# Designing a nanobody against a GIY-YIG domain protein

The target is a GIY-YIG domain-containing protein from Alphaproteobacteria. The binding site spans exposed strands, part of a helix and neighbouring loops.

Target sequence: MADKPTSAGHVSPPRGLKPHHPTPNYVYLIATCDAGQTRSYVGWTTDLEKRLAAHNAGTGAKSTRGRQWRLIHSEVFKTRGEAMAREYALKKDRSARRALMHAAGLDGGSV

Starting nanobody: QVQLVESGGGLVQAGGSLRLSCAASGFTFSTGIFHWYRQAPGKEREWVAAINAGDGTTHYADSVKGRFTISRDNAKNTVYLQMNSLKPEDTAVYYCNVIRPGYSVENAYYWGQGTQVTVSS

The predicted pose of the binder on its target:
Amino acid sequence: MADKPTSAGHVSPPRGLKPHHPTPNYVYLIATCDAGQTRSYVGWTTDLEKRLAAHNAGTGAKSTRGRQWRLIHSEVFKTRGEAMAREYALKKDRSARRALMHAAGLDGGSV
Amino acid sequence: QVQLVESGGGLVQAGGSLRLSCAASGFTFSTGIFHWYRQAPGKEREWVAAINAGDGTTHYADSVKGRFTISRDNAKNTVYLQMNSLKPEDTAVYYCNVIRPGYSVENAYYWGQGTQVTVSS
């Protein structure tokens, strides 16, 4: 079977179990800027394309519903533990998030 | 328009080497996180390696660690995969992929068309 994926949504992570296909672990920062309001969200995932699409579809997280998000920043890690530790650190580091949003052309405001 | 063009695939004997290239255009290369993926007949697509084009940080799947090296040349807007000590199990179509910050989430990803690597015993 040689299906070439044309979009990220075509392949789902395996459910439940077992070491068979390592996947990267991502930490990501998304943001939206509607009517002068800037909002941001930090998360981690093993399937970044599917996770980002879920945020825009309103099924990603309660705080991200009803908005259209831009990818501001992402990082890749070999292990889940590394990604979860980085997610926690980035959630706590307002100054780093402001710098990343500013570099992406957002004004930054309160995060 | 974003383009990723893979090249360098071919037929090689087990134990041999190939270098794949992924030439990128249509965006600021140094902002991308590039990946190589591969898909063998009858198998799920699997991640192989990643590189941050900005700082050069690399990551590898365990199955290729020590044999494959991902690198980039920012002057040529190109990512490479040097594949050494090739095994028949490495036979697959190899795809380049990039994640680009600064775009809507629907447009943050782009995939190349793939290049075939065949390793004969």

Residues are numbered sequentially along each chain, not by an antibody scheme. All structures and outcomes here are computed predictions, and none comes from an assay. Each variant carries mutations in the binder and is compared with the template, the best design so far.

## 1. Y103R

The binder's Tyr103, in CDR3, forms a backbone-to-backbone hydrogen bond with target Leu71. Would the Y103R variant lose grip on the target?

No, its predicted grip tightens, and it becomes the template. Arg103 only grazes target Cys33 and Arg70, but the pose shifts and binder Gly102 gains a backbone hydrogen bond to Arg70. The benefit may come from how the loop settles.

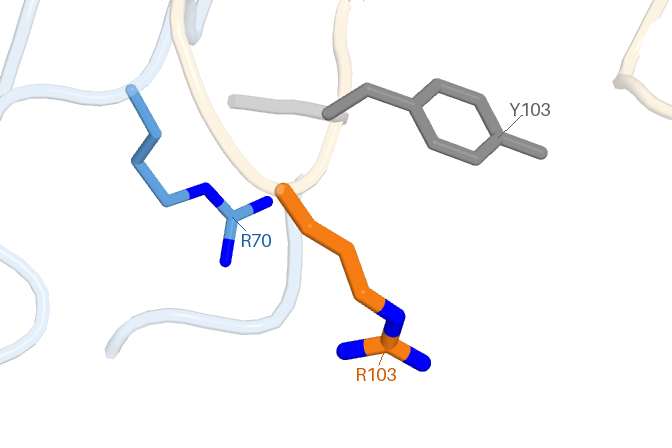
Y103R beside target Arg70, with the old side chain gray, the new one orange and target residues blue. Here and below, any dashes link polar atoms that lie close in one sampled model; some don't hold up in repeat predictions, and the text doesn't count them.

## 2. I33A

In CDR1, binder Ile33 rests against target Tyr26, Ser74, Glu75 and Val76. If I33A were the only difference from the template, would binding remain the same?

No, predicted binding falls sharply, and no reliable pose emerges. Alanine is probably too small to cover this patch.

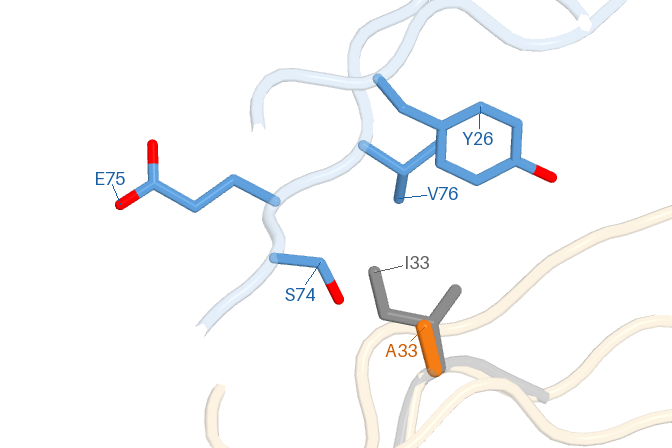
I33A laid onto the earlier pose, with target Tyr26, Ser74, Glu75 and Val76.

## 3. G102T

Binder Gly102, in CDR3, makes backbone hydrogen bonds with target Arg70 and Leu71. Does G102T help or harm binding?

It helps in the prediction and is carried forward. Both bonds survive a shift in pose, while binder Val105 trades target Leu52 for Gln68. Threonine favours an extended backbone, which may steady the pairing with the target strand.

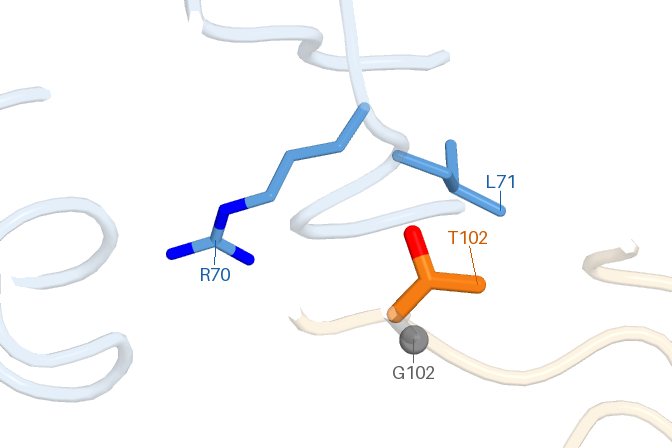
G102T with target Arg70 and Leu71, the old binder laid onto the new pose.

## 4. P101R/S104T

In the binder's CDR3, Pro101 sits against target Ile72, and Ser104 brushes target Cys33 and Arg70. Would ordering P101R/S104T give you a better binder?

No, the prediction is far worse, with no trustworthy pose. Losing proline's rigidity could be responsible, but the two mutations cannot be separated.

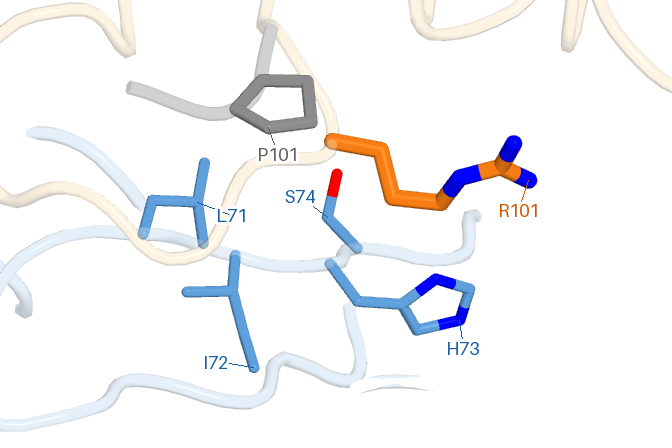
P101R laid onto the earlier pose, with target Leu71, Ile72, His73 and Ser74.

## 5. N107G/Y109F

In CDR3, binder Asn107 has no steady target contact, while Tyr109 lies against target Leu48 and Glu49 and hydrogen-bonds to their backbone. Would N107G/Y109F loosen the grip?

No, the modelled grip tightens greatly, and both mutations join the template. In the shifted pose, Phe109 lacks those hydrogen bonds but touches target Leu48, Glu49 and Leu52. Gly107 stays out of contact. A nonpolar ring may suit the leucines and glycine may ease the loop's turn, though neither can be credited alone.

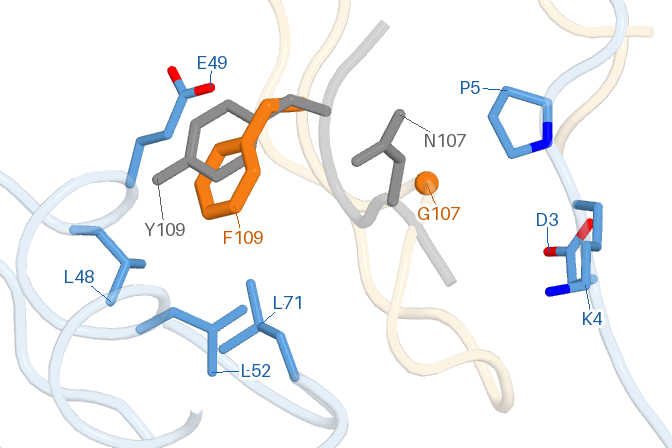
N107G/Y109F near target Leu48, Glu49, Leu52 and Leu71.

## 6. F109L

Binder Phe109 now covers target Leu48, Glu49 and Leu52. With F109L as the only change, would binding hold steady?

No, computed binding drops steeply. The pose moves and Leu109 keeps only Glu49, a loss that new contacts elsewhere do not offset. Being hydrophobic seems insufficient without the ring's reach.

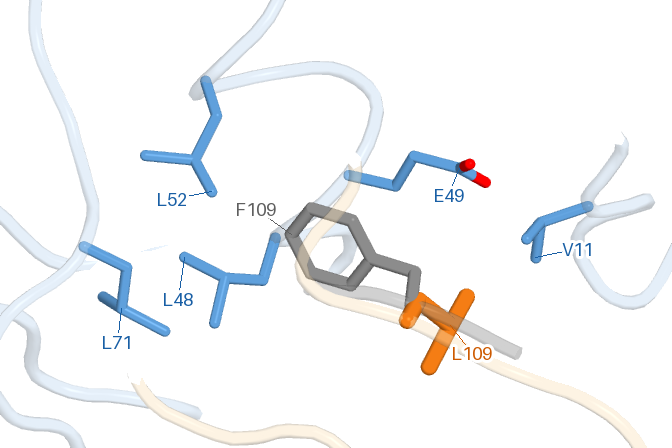
F109L with target Leu48, Glu49, Leu52 and Leu71.

## 7. R100D/F109W

In the binder's CDR3, Arg100 just reaches target Leu71, and Phe109 lies on the target helix at Leu48, Glu49 and Leu52. Is R100D/F109W a help or a harm?

It is predicted to do great harm, leaving no dependable pose. Tryptophan may be too bulky, the charge reversal may upset the loop, or both.

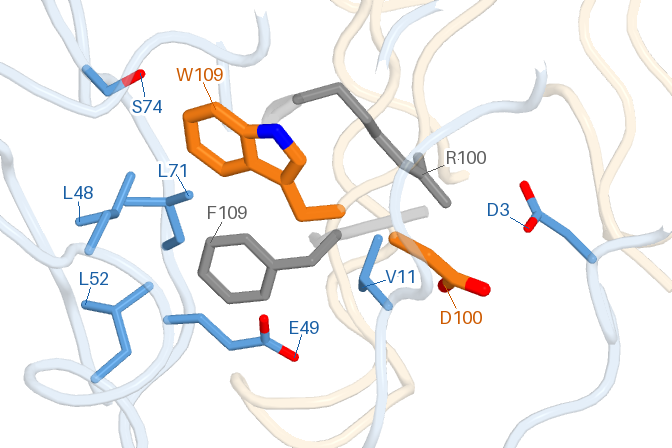
R100D/F109W near target Leu48, Glu49, Leu52, Leu71 and Ser74.

## 8. S104T/G107R

Binder Ser104 skims target Arg70, and Gly107 makes no lasting contact. Would an order for S104T/G107R bring you a better binder?

No, a much worse one is expected. The contacts at both positions are unchanged, but the pose shifts and binder Val105 swaps target Gln68 for Cys33. Either mutation might distort CDR3, though the contacts do not explain so large a loss.

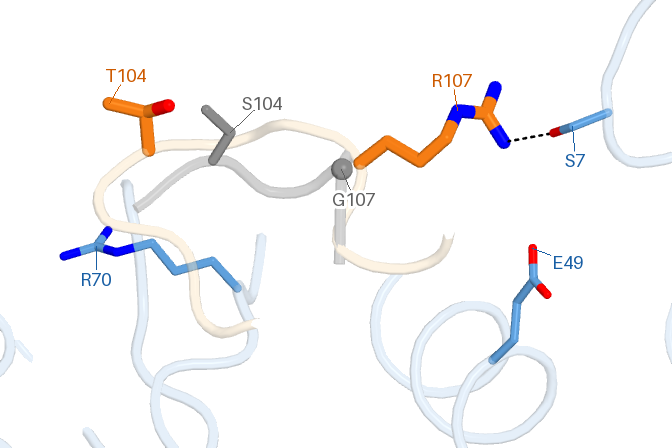
S104T/G107R with target Ser7, Glu49 and Arg70, the old binder laid onto the new pose.

## 9. P101S

Binder Pro101 leans on target Ile72. Would the P101S variant lose its hold?

Yes, the predicted hold weakens greatly. Ser101 still touches Ile72 and even hydrogen-bonds to its backbone, but the pose shifts. Proline's restraint on the loop is probably worth more than that bond.

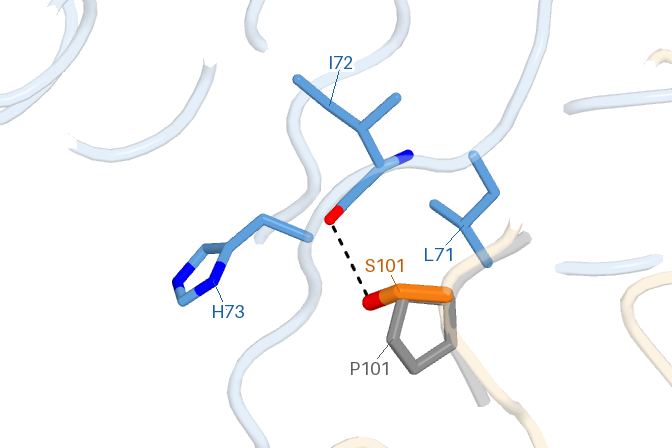
P101S with target Leu71, Ile72 and His73.

## 10. H35Y

Binder His35, in CDR1, touches and hydrogen-bonds to target Tyr26. If H35Y were the sole difference, would binding stay the same?

No, modelled binding decreases sharply. Tyr35 touches target Pro24, Tyr26 and Val76 but loses the hydrogen bond. Binder Ile33 lets go of target Ser74 and Val76, and binder His59 of target Phe77, suggesting that the larger ring displaces its neighbours.

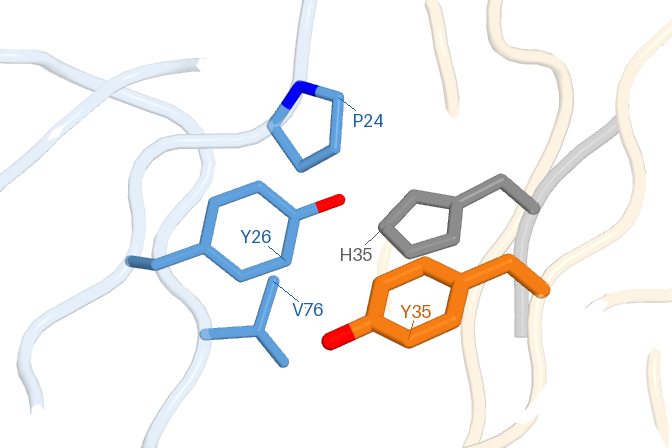
H35Y with target Pro24, Tyr26 and Val76.

## 11. F109P

The ring of binder Phe109 spans target Leu48, Glu49 and Leu52. Does F109P help or harm?

It harms predicted binding severely, and no convincing pose is found. Proline likely cannot span that surface and may kink the backbone.

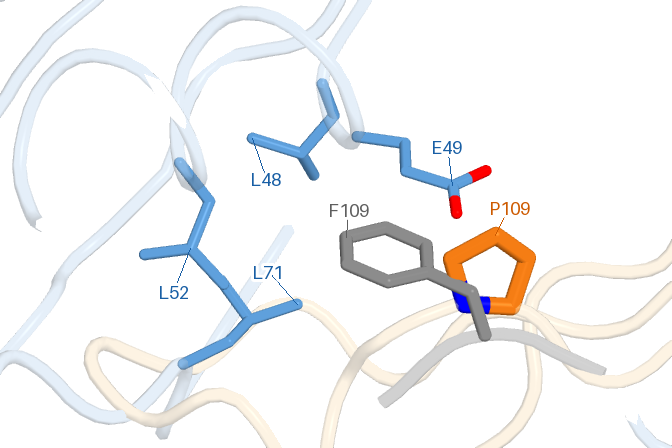
F109P laid onto the earlier pose, with target Leu48, Glu49, Leu52 and Leu71.

## 12. I99V/Y110L

In CDR3, binder Ile99 bridges target Tyr26 and Leu48, while Tyr110 has no steady contact. Would ordering I99V/Y110L get you a better binder?

No, it is predicted to be worse. The pose shifts, Val99 reaches only Tyr26, and Leu110 stays out of contact. Losing Leu48 is a plausible cause, but Y110L may contribute.

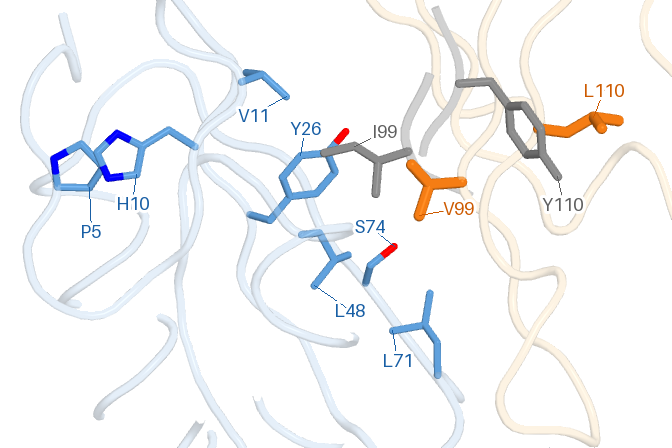
I99V/Y110L near target Tyr26, Leu48, Leu71 and Ser74.

## 13. G32A

Binder Gly32, in CDR1, has no regular contact with the target. Would G32A slacken the grip?

No, the computed grip tightens, and this variant becomes the template. Ala32 makes no steady contact either, but the pose shifts. Binder Ala50 and Asn52 now meet target Val76, with Asn52 hydrogen-bonding to its backbone, while binder Trp47 leaves target Thr23. Alanine may stiffen CDR1 and so help seat CDR2.

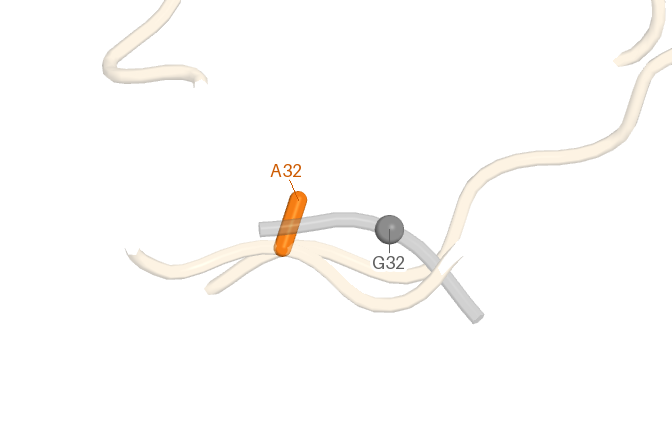
G32A, with no target residue close enough to be drawn.

## 14. I99R/F109L

Binder Ile99 touches target Tyr26 and Leu48, and Phe109 touches target Leu48, Glu49 and Leu52. Would binding be unchanged by I99R/F109L?

No, predicted binding declines steeply. Arg99 keeps both contacts and adds a hydrogen bond to Tyr26, but Leu109 again holds only Glu49. F109L was damaging alone and could explain the loss, so arginine's effect remains uncertain.

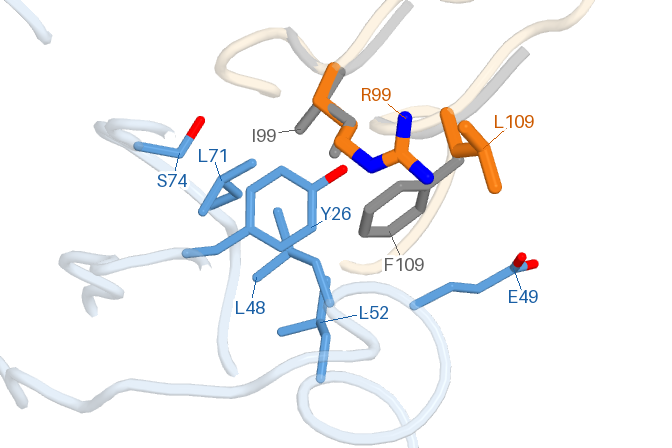
I99R/F109L with target Tyr26, Leu48, Glu49 and Leu52.

## 15. N52D/R103G

In CDR2, binder Asn52 touches target Val76 and hydrogen-bonds to its backbone, while CDR3's Arg103 grazes target Cys33 and Arg70. Does N52D/R103G help or hurt?

It hurts badly in the prediction. Asp52 keeps the same contacts, Gly103 grazes only Arg70, and the shifted pose parts binder Ile33 from target Tyr26. A negative charge near target Glu75 or a floppier CDR3 could be responsible.

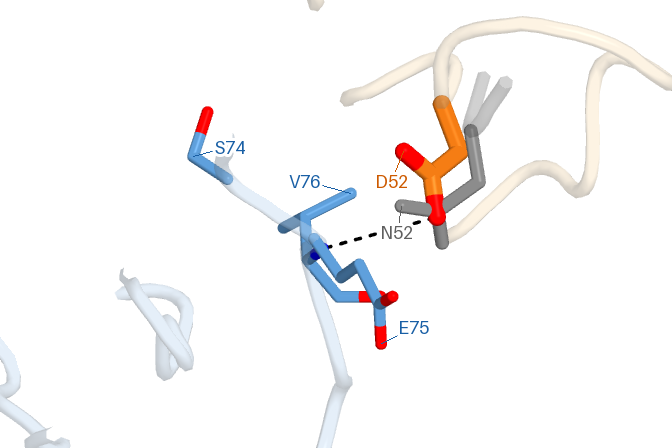
N52D with target Ser74, Glu75 and Val76.

## 16. R103V

Binder Arg103 has only glancing contact with target Cys33 and Arg70. Would ordering R103V give you an improved binder?

No, a far poorer one is predicted. Val103 brushes only Arg70, binder Val105 loses target Asn56 and Gln68, and binder His59 loses target Val76. Arginine's long, flexible side chain may let the loop settle in a way that valine and tyrosine do not.

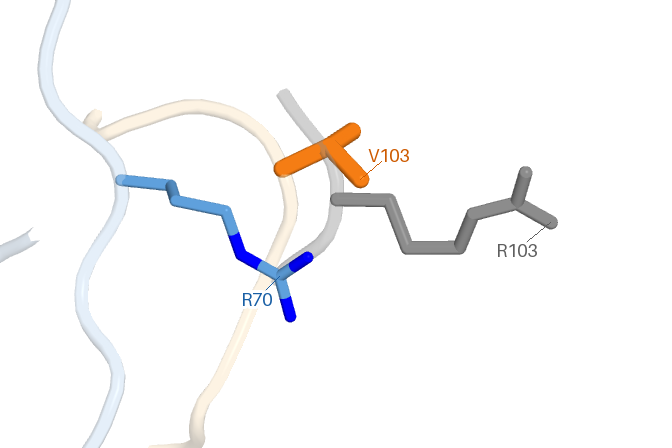
R103V with target Arg70, the old binder laid onto the new pose.

## 17. T102W

Binder Thr102 forms backbone hydrogen bonds with target Arg70 and Leu71. Would the T102W variant lose grip?

Yes, its modelled grip loosens. Trp102 keeps only the Leu71 bond. As the pose shifts, binder Val105 trades target Asn56 and Gln68 for Leu52, and binder Ala108 leaves target Leu71. The bulky ring probably disturbs the strand pairing.

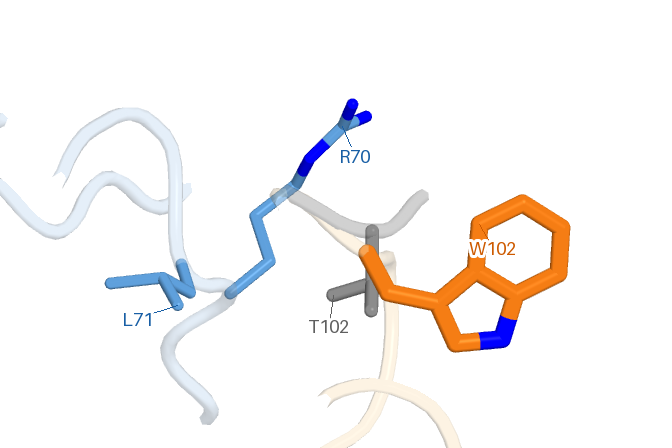
T102W with target Arg70 and Leu71.

## What this target wants from a binder

The best design is variant 13, which carries G32A/G102T/Y103R/N107G/Y109F. It has a confidently modelled interface and is predicted to bind far better than the starting nanobody.

Final sequence: QVQLVESGGGLVQAGGSLRLSCAASGFTFSTAIFHWYRQAPGKEREWVAAINAGDGTTHYADSVKGRFTISRDNAKNTVYLQMNSLKPEDTAVYYCNVIRPTRSVEGAFYWGQGTQVTVSS

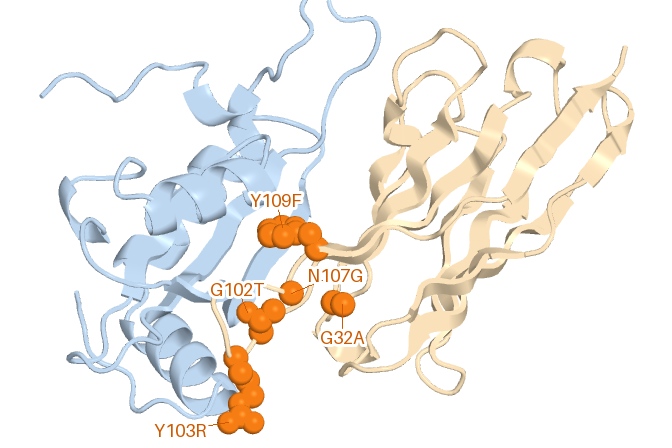
The final complex, with the target pale blue, the binder pale orange and side chains that differ from the start as orange spheres.

The predictions favour a binder that grips both the target's strands and its helix. On the strands, binder Ile33 supplies hydrophobic bulk against target Tyr26 and Val76, His35 offers a compact hydrogen-bonding ring to Tyr26, and Ala50, Asn52 and His59 gather around Val76. On the helix, binder Phe109 spans target Leu48, Glu49 and Leu52, with Ile99 linking Leu48 to Tyr26.

Loop shape appears to matter as well. The predictions favour a rigid proline at binder position 101, and threonine at 102, whose backbone pairs with target Arg70 and Leu71. They also prefer arginine at 103 and alanine at 32, despite little or no direct contact.

They argue against shrinking binder Ile33, enlarging His35, putting tryptophan at 102, or replacing Phe109 with leucine or proline. They also caution against giving up packing or loop rigidity just to gain a hydrogen bond.